The target is the putative FAD-linked sulfhydryl oxidase 088R from Frog virus 3.

Target sequence: MHGCNCNRVSGHLSAVRSSGLENGPFGPSGFGPSMWFTMHSGAAERAIRGGYLTENEKAAWESWLRNLWVCIPCESCRRHYMGIVNAVDFGSVNTGDKVFRLTVDIHNMVNARLNKPHVTLQKAICIYGLDTKLGPASTITFRANTSTFN

Starting nanobody, numbered sequentially along the chain: EVQLLESGGGLVQPGGSLRLSCAASGFTFDDYVMSWVRQAPGKGPEWVSGIGGSGLLKYYADSVKGRFTISRDNSKNTLYLQMNSLRAEDTAVYYCARLIPGGGGYTIDYRGQGTLVTVSS

The two are predicted to dock like this:
Amino acid sequence: MHGCNCNRVSGHLSAVRSSGLENGPFGPSGFGPSMWFTMHSGAAERAIRGGYLTENEKAAWESWLRNLWVCIPCESCRRHYMGIVNAVDFGSVNTGDKVFRLTVDIHNMVNARLNKPHVTLQKAICIYGLDTKLGPASTITFRANTSTFN
Amino acid sequence: EVQLLESGGGLVQPGGSLRLSCAASGFTFDDYVMSWVRQAPGKGPEWVSGIGGSGLLKYYADSVKGRFTISRDNSKNTLYLQMNSLRAEDTAVYYCARLIPGGGGYTIDYRGQGTLVTVSS
Repeated sequence: MHGCNCNRVSGHLSAVRSSGLENGPFGPSGFGPSMWFTMHSGAAERAIRGGYLTENEKAAWESWLRNLWVCIPCESCRRHYMGIVNAVDFGSVNTGDKVFRLTVDIHNMVNARLNKPHVTLQKAICIYGLDTKLGPASTITFRANTSTFN
Repeated sequence: EVQLLESGGGLVQPGGSLRLSCAASGFTFDDYVMSWVRQAPGKGPEWVSGIGGSGLLKYYADSVKGRFTISRDNSKNTLYLQMNSLRAEDTAVYYCARLIPGGGGYTIDYRGQGTLVTVSS
């Protein structure tokens, strides 16, 4: 239908073409932060709940992470991601903490390819609020500032 | 100061097994991707295997897949390489290496002095 001016940050068609796809919805700076936020948030919340994953949860996390490539709209990004998850020892991923650590490791492997800074596990824990563990009477408080790990 | 100390090398028959260890100190071990690199006599270095900081991502050169297993124990600051079904061509000095991001991937910033593995009948 038209050169799209549907208010996705008022980007020009020429700006989309000239900047390449890096910052558009199909570039790693476009789709990436939302994908990482979803992945890390889900894993962090599971880690806060504690305990061992059930067999159903293990299977669901494995299936989801192995197949997430269908949601990655960049072919080189897709191939790189698939290479990473093929290296995962999913049999060992049996707690929420391990799921969260896994998502951090995956993200850092992608960051290394993209020449983005490594984020330590401790910093990721801080960003996603794992250092404020939920007690029986307390509430889960997310720290929404993910600007240093997007 | 960063220190990496390999051990566990020795003489073994073809088909045998060895387990290498690397004691790490002077840095926050679980923040780093770690690797084994080997160098056979008269040859250049060959990357063997790598492992992510959590121990959950494990990578292998095609020449060792199915025979070698990399692992780490972050509570002991120790990297391991279990080597099974050893062959004469596995004869080399094996080095423990710490990796940092660089060059669109990872590069070695520290490695140890190495431990000799000899596979011979």

Every structure and binding outcome here is a computed prediction, and none has been measured in the lab.

Would passing over Y59V mean missing a better binder than the starting design?

Result: No, it is predicted to bind about the same. The binder's Y59, in the CDR2 loop, rests against target A87 and M109, whereas the smaller valine only grazes A87. Binder Y106 also loses touch with M109, but binder L57 picks up target A87, I106 and M109, which may compensate. The starting design remains the current lead.

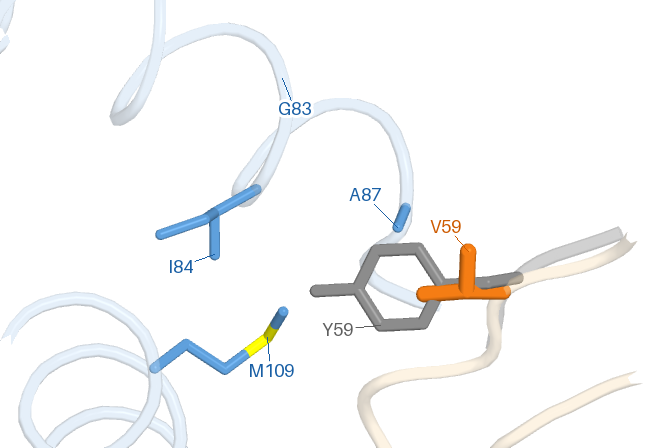
Y59V beside target G83, I84, A87 and M109, with the old side chain in gray, the new one in orange and target residues in blue. Here and below, any dashes link polar atoms that lie close in one sampled model; the discussion ignores those that don't recur across predictions.

Is the L56I variant worse at binding the target than the current lead?

Result: Yes, it is predicted to be far worse. The binder's L56, in CDR2, nestles among target S92, V93, K98 and L102, and its backbone hydrogen-bonds to that of target D89. With isoleucine, the binder has no reliable placement. The two side chains are the same size, so shape is the likely problem: isoleucine branches closer to the backbone.

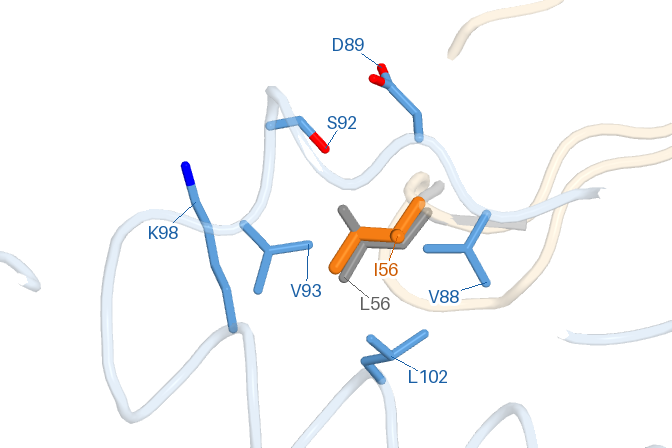
L56I with target V88, D89, S92, V93, K98 and L102.

Does the L57R variant lose affinity for the target?

Result: Yes, predicted affinity falls sharply. In CDR2, L57 lies against target V88, L102 and D105, and the arginine variant finds no convincing way to dock. Although D105 offers a negative charge, its neighbors are greasy and probably cannot accommodate a long, charged side chain.

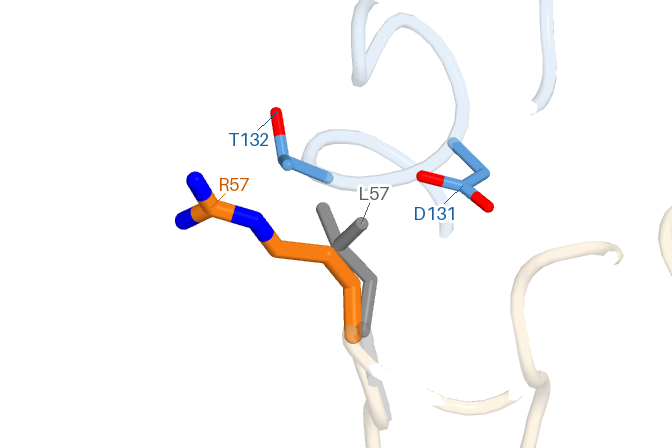
L57R with target D131 and T132, the old binder overlaid on the new pose.

What's the binding verdict on Y59Q?

Result: Indifferent, with no real change predicted. Glutamine only brushes target G83, A87 and M109, giving up the tyrosine's firmer contact with the last two. As in the valine trial, binder L57 gains target A87, I106 and M109 while binder Y106 loses M109. The ring looks dispensable, though the current lead keeps it.

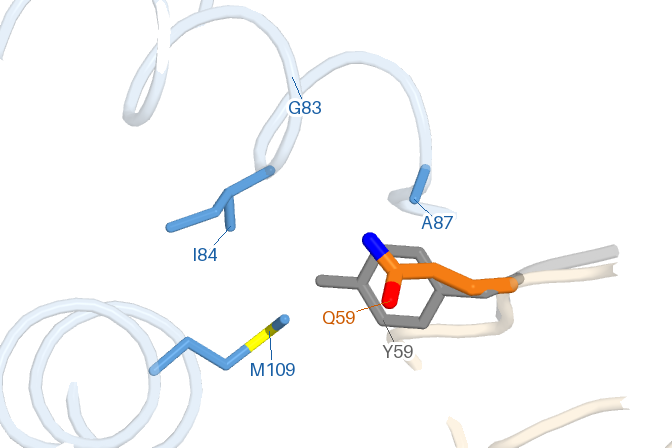
Y59Q near target G83, I84, A87 and M109.

Does G103L hurt binding?

Result: Probably, though the predicted decline is uncertain. This CDR3 position hardly reaches target N115 as either glycine or leucine, so the added bulk buys no packing. Binder D30 and G53 gain backbone hydrogen bonds to target R101, and D30 also leans against it. These contacts don't explain a decline, and the glycine stays.

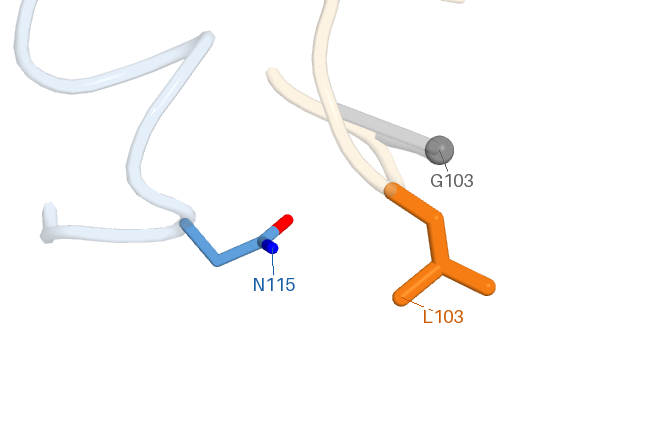
G103L next to target N115.

Would leaving out P101L mean missing a better binder?

Result: No, predicted binding declines steeply. The binder's P101, in CDR3, makes only glancing contact with target A112 and H118, yet with leucine the complex cannot be modelled with confidence. Proline restricts the backbone, so its value may lie in holding the loop in shape.

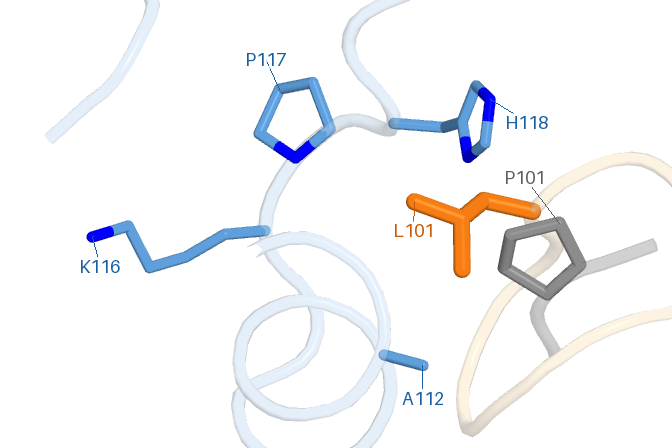
P101L with target A112, K116, P117 and H118.

Does the L56F variant bind less well than the current lead?

Result: No, it is predicted to bind better, and it becomes the current lead. Phenylalanine keeps leucine's backbone hydrogen bond with target D89 and sits among the same target residues, S92, V93, K98 and L102. Since the partners are unchanged, a plausible reading is that the broad, flat ring fills the space between them more completely.

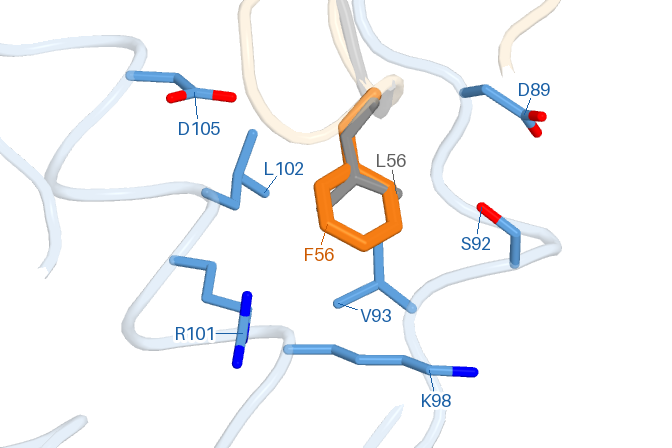
L56F among target D89, S92, V93, K98, R101, L102 and D105.

Does Y106F cost the binder any affinity?

Result: No, predicted affinity is preserved. Either ring at this CDR3 position lies against target M109 and A112, suggesting that tyrosine's hydroxyl adds little. The salt bridge between binder K58 and target D89 disappears without an evident penalty. The substitution is not carried forward.

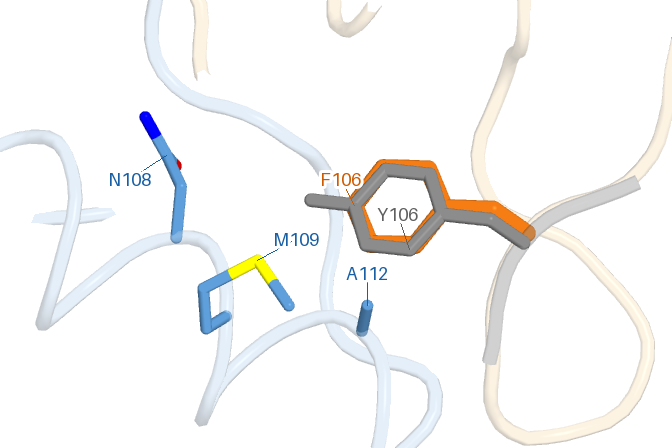
Y106F beside target N108, M109 and A112.

What's the verdict on D30E?

Result: Favorable, with stronger binding predicted. The binder's D30, in CDR1, forms a salt bridge with target R101 in the starting design, but has no stable contact in the current lead. Glutamate restores that bridge. It carries the same negative charge on a side chain one carbon longer, which probably makes the arginine easier to reach. D30E joins L56F in the current lead.

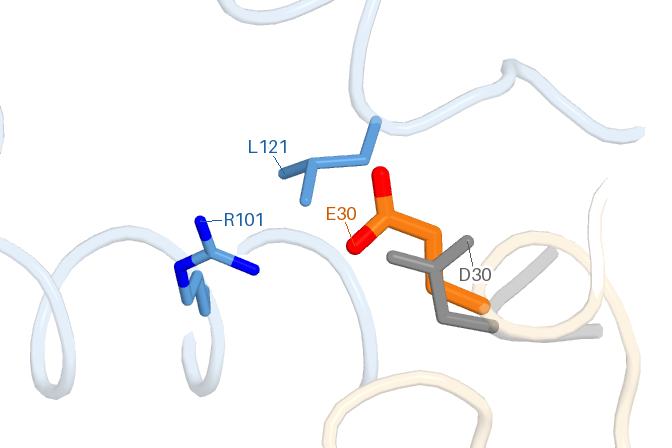
D30E with target R101 and L121.

Does I100V weaken binding?

Result: No, predicted binding is essentially unchanged. Neither isoleucine nor valine at this CDR3 position makes lasting contact with the target, so trimming one carbon seems to take nothing from the interface. The current lead retains I100.

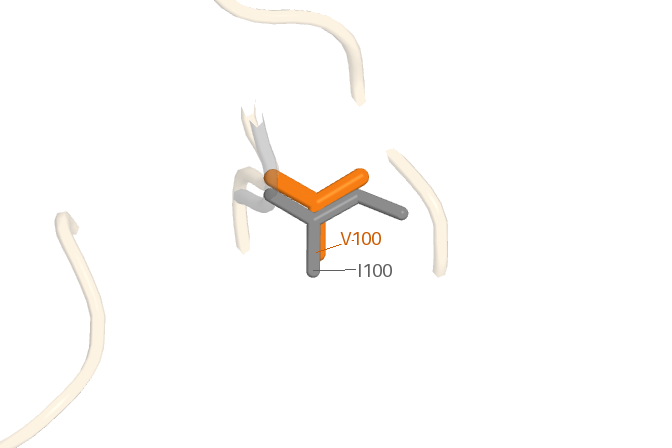
I100V, with no target residue close enough to be drawn.

Would dropping S54K mean missing a better binder?

Result: No, it is expected to bind far more weakly. The binder's S54, in CDR2, sits against target R101 and makes a backbone hydrogen bond to target D105. With lysine, no dependable binding arrangement emerges. A long side chain may crowd this spot, and its positive charge could be repelled by R101.

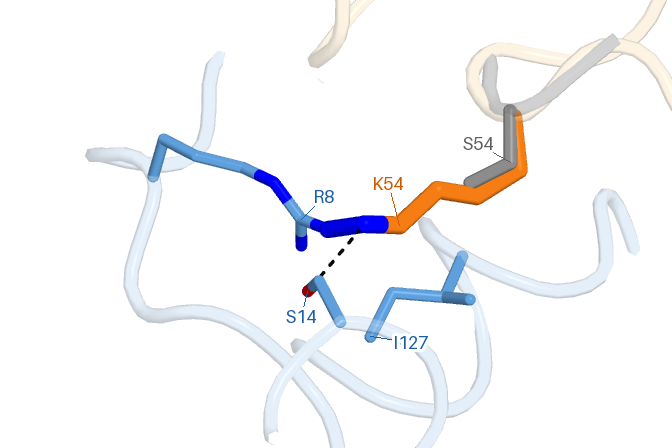
S54K with target R8, S14 and I127, the old binder overlaid on the new pose.

Is the F56G variant a worse binder than the current lead?

Result: Yes, it is much worse in the prediction. Glycine removes the ring that lies against target S92, V93, K98 and L102, and the binder's placement becomes uncertain. In principle glycine could still make the backbone hydrogen bond to target D89, so the lost packing, perhaps with added loop flexibility, is the likelier cause.

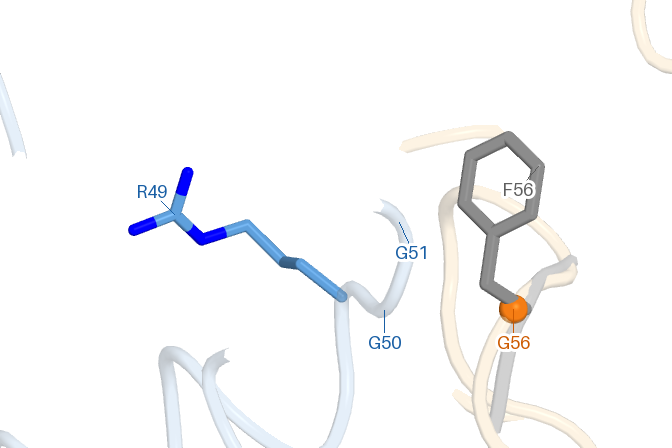
F56G with target R49, G50 and G51, the old binder overlaid on the new pose.

Does the F56Q variant lose affinity?

Result: Yes, a large loss is predicted. Phenylalanine fits against target V93 and L102 and their neighbors, while glutamine yields no trustworthy pose. Glutamine has reasonable length, but its flexible chain and polar tip seem a poor replacement for a hydrophobic ring.

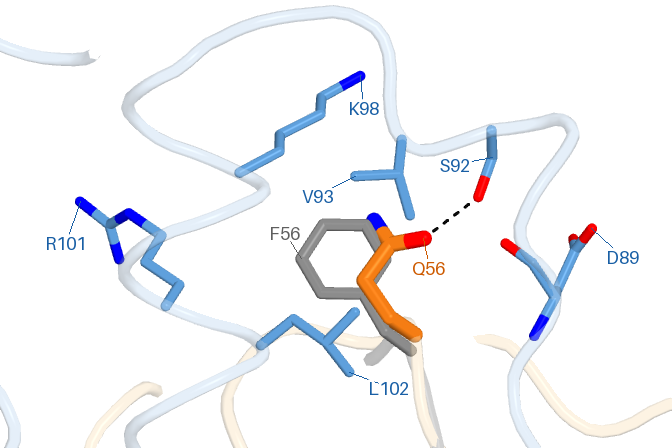
F56Q with target D89, S92, V93, K98, R101 and L102.

Where does I100E leave binding?

Result: About where it was, according to the prediction. Like isoleucine, glutamate has no consistent target partner. Nearby, binder P101 settles against target H118, and binder G105 gains a backbone hydrogen bond with target A112, with no net benefit. Position 100 appears to tolerate even a charge, but the current lead is unchanged.

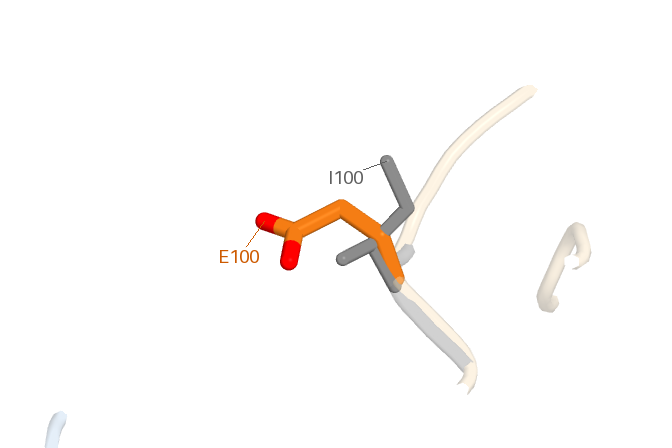
I100E, with no target residue near enough to show.

Does F56N hurt binding?

Result: Yes, predicted binding suffers badly. Asparagine keeps the backbone pairing with target D89, adds hydrogen bonds to target S92 and the D89 backbone, and still touches V93. However, the ring's packing against S92, K98 and L102 is gone, and binder L57 loses target V88.

Gains elsewhere don't rescue it: binder E30 meets target L121, binder P101 meets target H118, and binder G53 hydrogen-bonds to target D105. At position 56, extra hydrogen bonds apparently cannot replace well-fitted hydrophobic bulk.

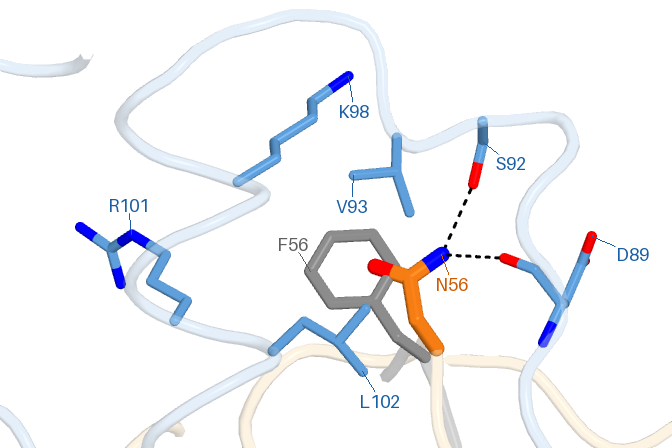
F56N among target D89, S92, V93, K98, R101 and L102.

Would skipping Y59G mean missing a better binder?

Result: No, modelled binding is about the same. Glycine gives up the tyrosine's contacts with target A87 and M109, and binder L57 loses target V88. Meanwhile, binder G53 and G105 gain backbone hydrogen bonds to target D105 and A112 respectively, and binder P101 meets target H118. Y59 stays, but valine, glutamine and glycine all suggest that its side chain matters little.

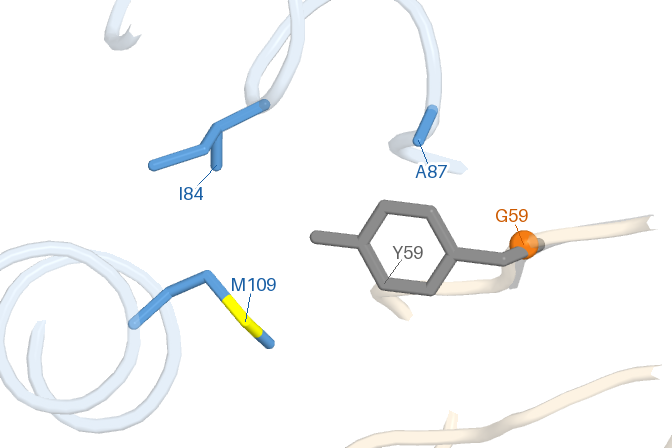
Y59G near target I84, A87 and M109.

Is the G104S variant worse at binding than the current lead?

Result: Yes, it is predicted to be worse. The binder's G104, in CDR3, makes a backbone hydrogen bond to target N115. Serine loses that bond and merely skims target R113, and new contacts from binder E30 to target L121 and binder P101 to target H118 don't make up the difference. Glycine may allow a backbone turn that serine adopts less easily.

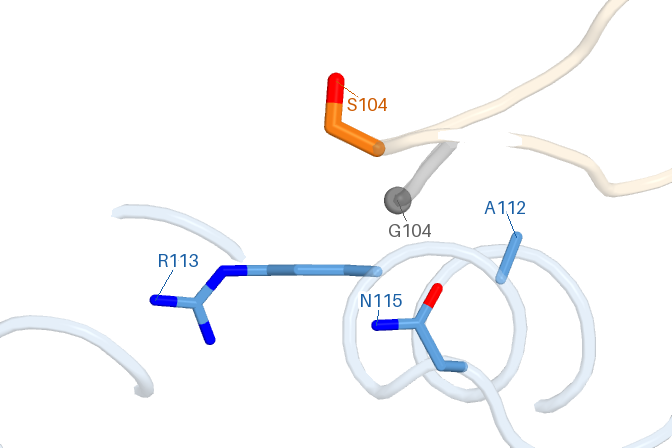
G104S beside target A112, R113 and N115.

Does the L57Y variant give up affinity?

Result: Yes, predicted affinity drops a long way. In the current lead, binder L57 is surrounded by target I84, A87, V88, D105 and M109. With tyrosine, the binder no longer docks convincingly. As with arginine, a larger side chain with a polar end is probably more than this mostly hydrophobic patch can accept.

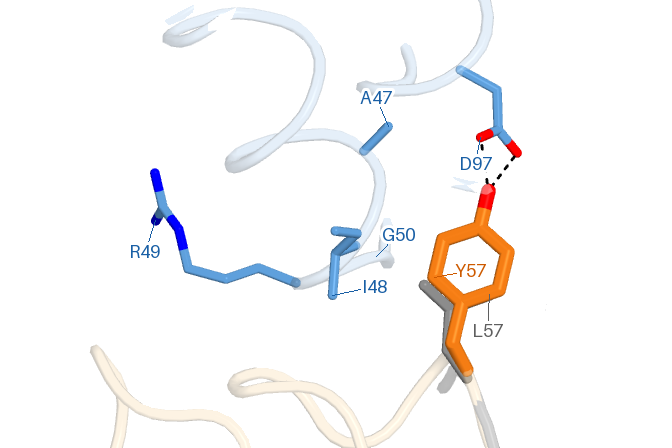
L57Y with target A47, I48, R49, G50 and D97, the old binder overlaid on the new pose.

What's the binding verdict on L57I?

Result: Favorable, with far stronger binding predicted. Isoleucine keeps leucine's contacts with target I84, A87, D105 and M109, and trades V88 for L102 and I106. Moving the branch point appears to seat the same hydrophobic volume more snugly against the target's helices. The swap that is so damaging at position 56 is carried into the current lead at 57.

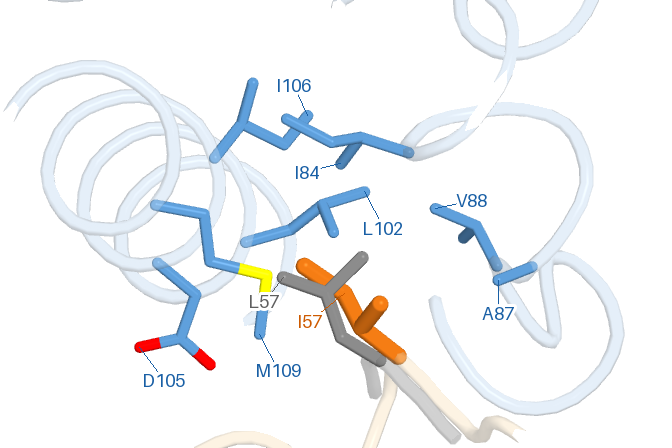
L57I among target I84, A87, V88, L102, D105, I106 and M109.

The best design overall is D30E/L56F/L57I, which is predicted to bind far better than the starting nanobody, with a confidently modelled interface.

Final sequence: EVQLLESGGGLVQPGGSLRLSCAASGFTFEDYVMSWVRQAPGKGPEWVSGIGGSGFIKYYADSVKGRFTISRDNSKNTLYLQMNSLRAEDTAVYYCARLIPGGGGYTIDYRGQGTLVTVSS

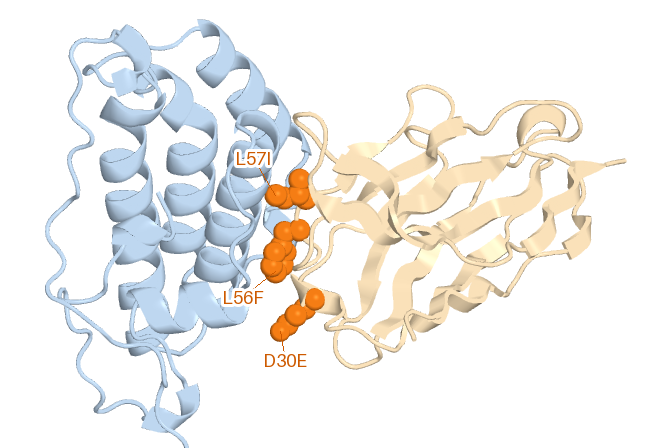
The final complex, with the target in pale blue, the binder in pale orange and the D30E/L56F/L57I side chains as orange spheres.

So what does this target want from a binder? The predictions favor two well-fitted hydrophobic side chains in CDR2. Binder position 56 does best with phenylalanine against target S92, V93, K98 and L102. Leucine is serviceable there, while isoleucine, glycine, glutamine and asparagine are strongly disfavored. Binder position 57 does best with isoleucine against target I84, A87, L102, D105, I106 and M109, and poorly with arginine or tyrosine. At both positions, shape seems to matter as well as greasiness.

Around that core, the predictions favor glutamate at binder position 30 to reach target R101, and a small serine at 54 to hydrogen-bond with target D105. The backbones of binder residues 56 and 58 pair with those of target D89 and A87. In CDR3, the predictions support keeping P101, G104 and probably G103, and avoiding added bulk at these positions, just as they argue against lysine at 54. Binder positions 59 and 100 and the hydroxyl of Y106 are more forgiving, with no predicted gain or loss from the substitutions tried.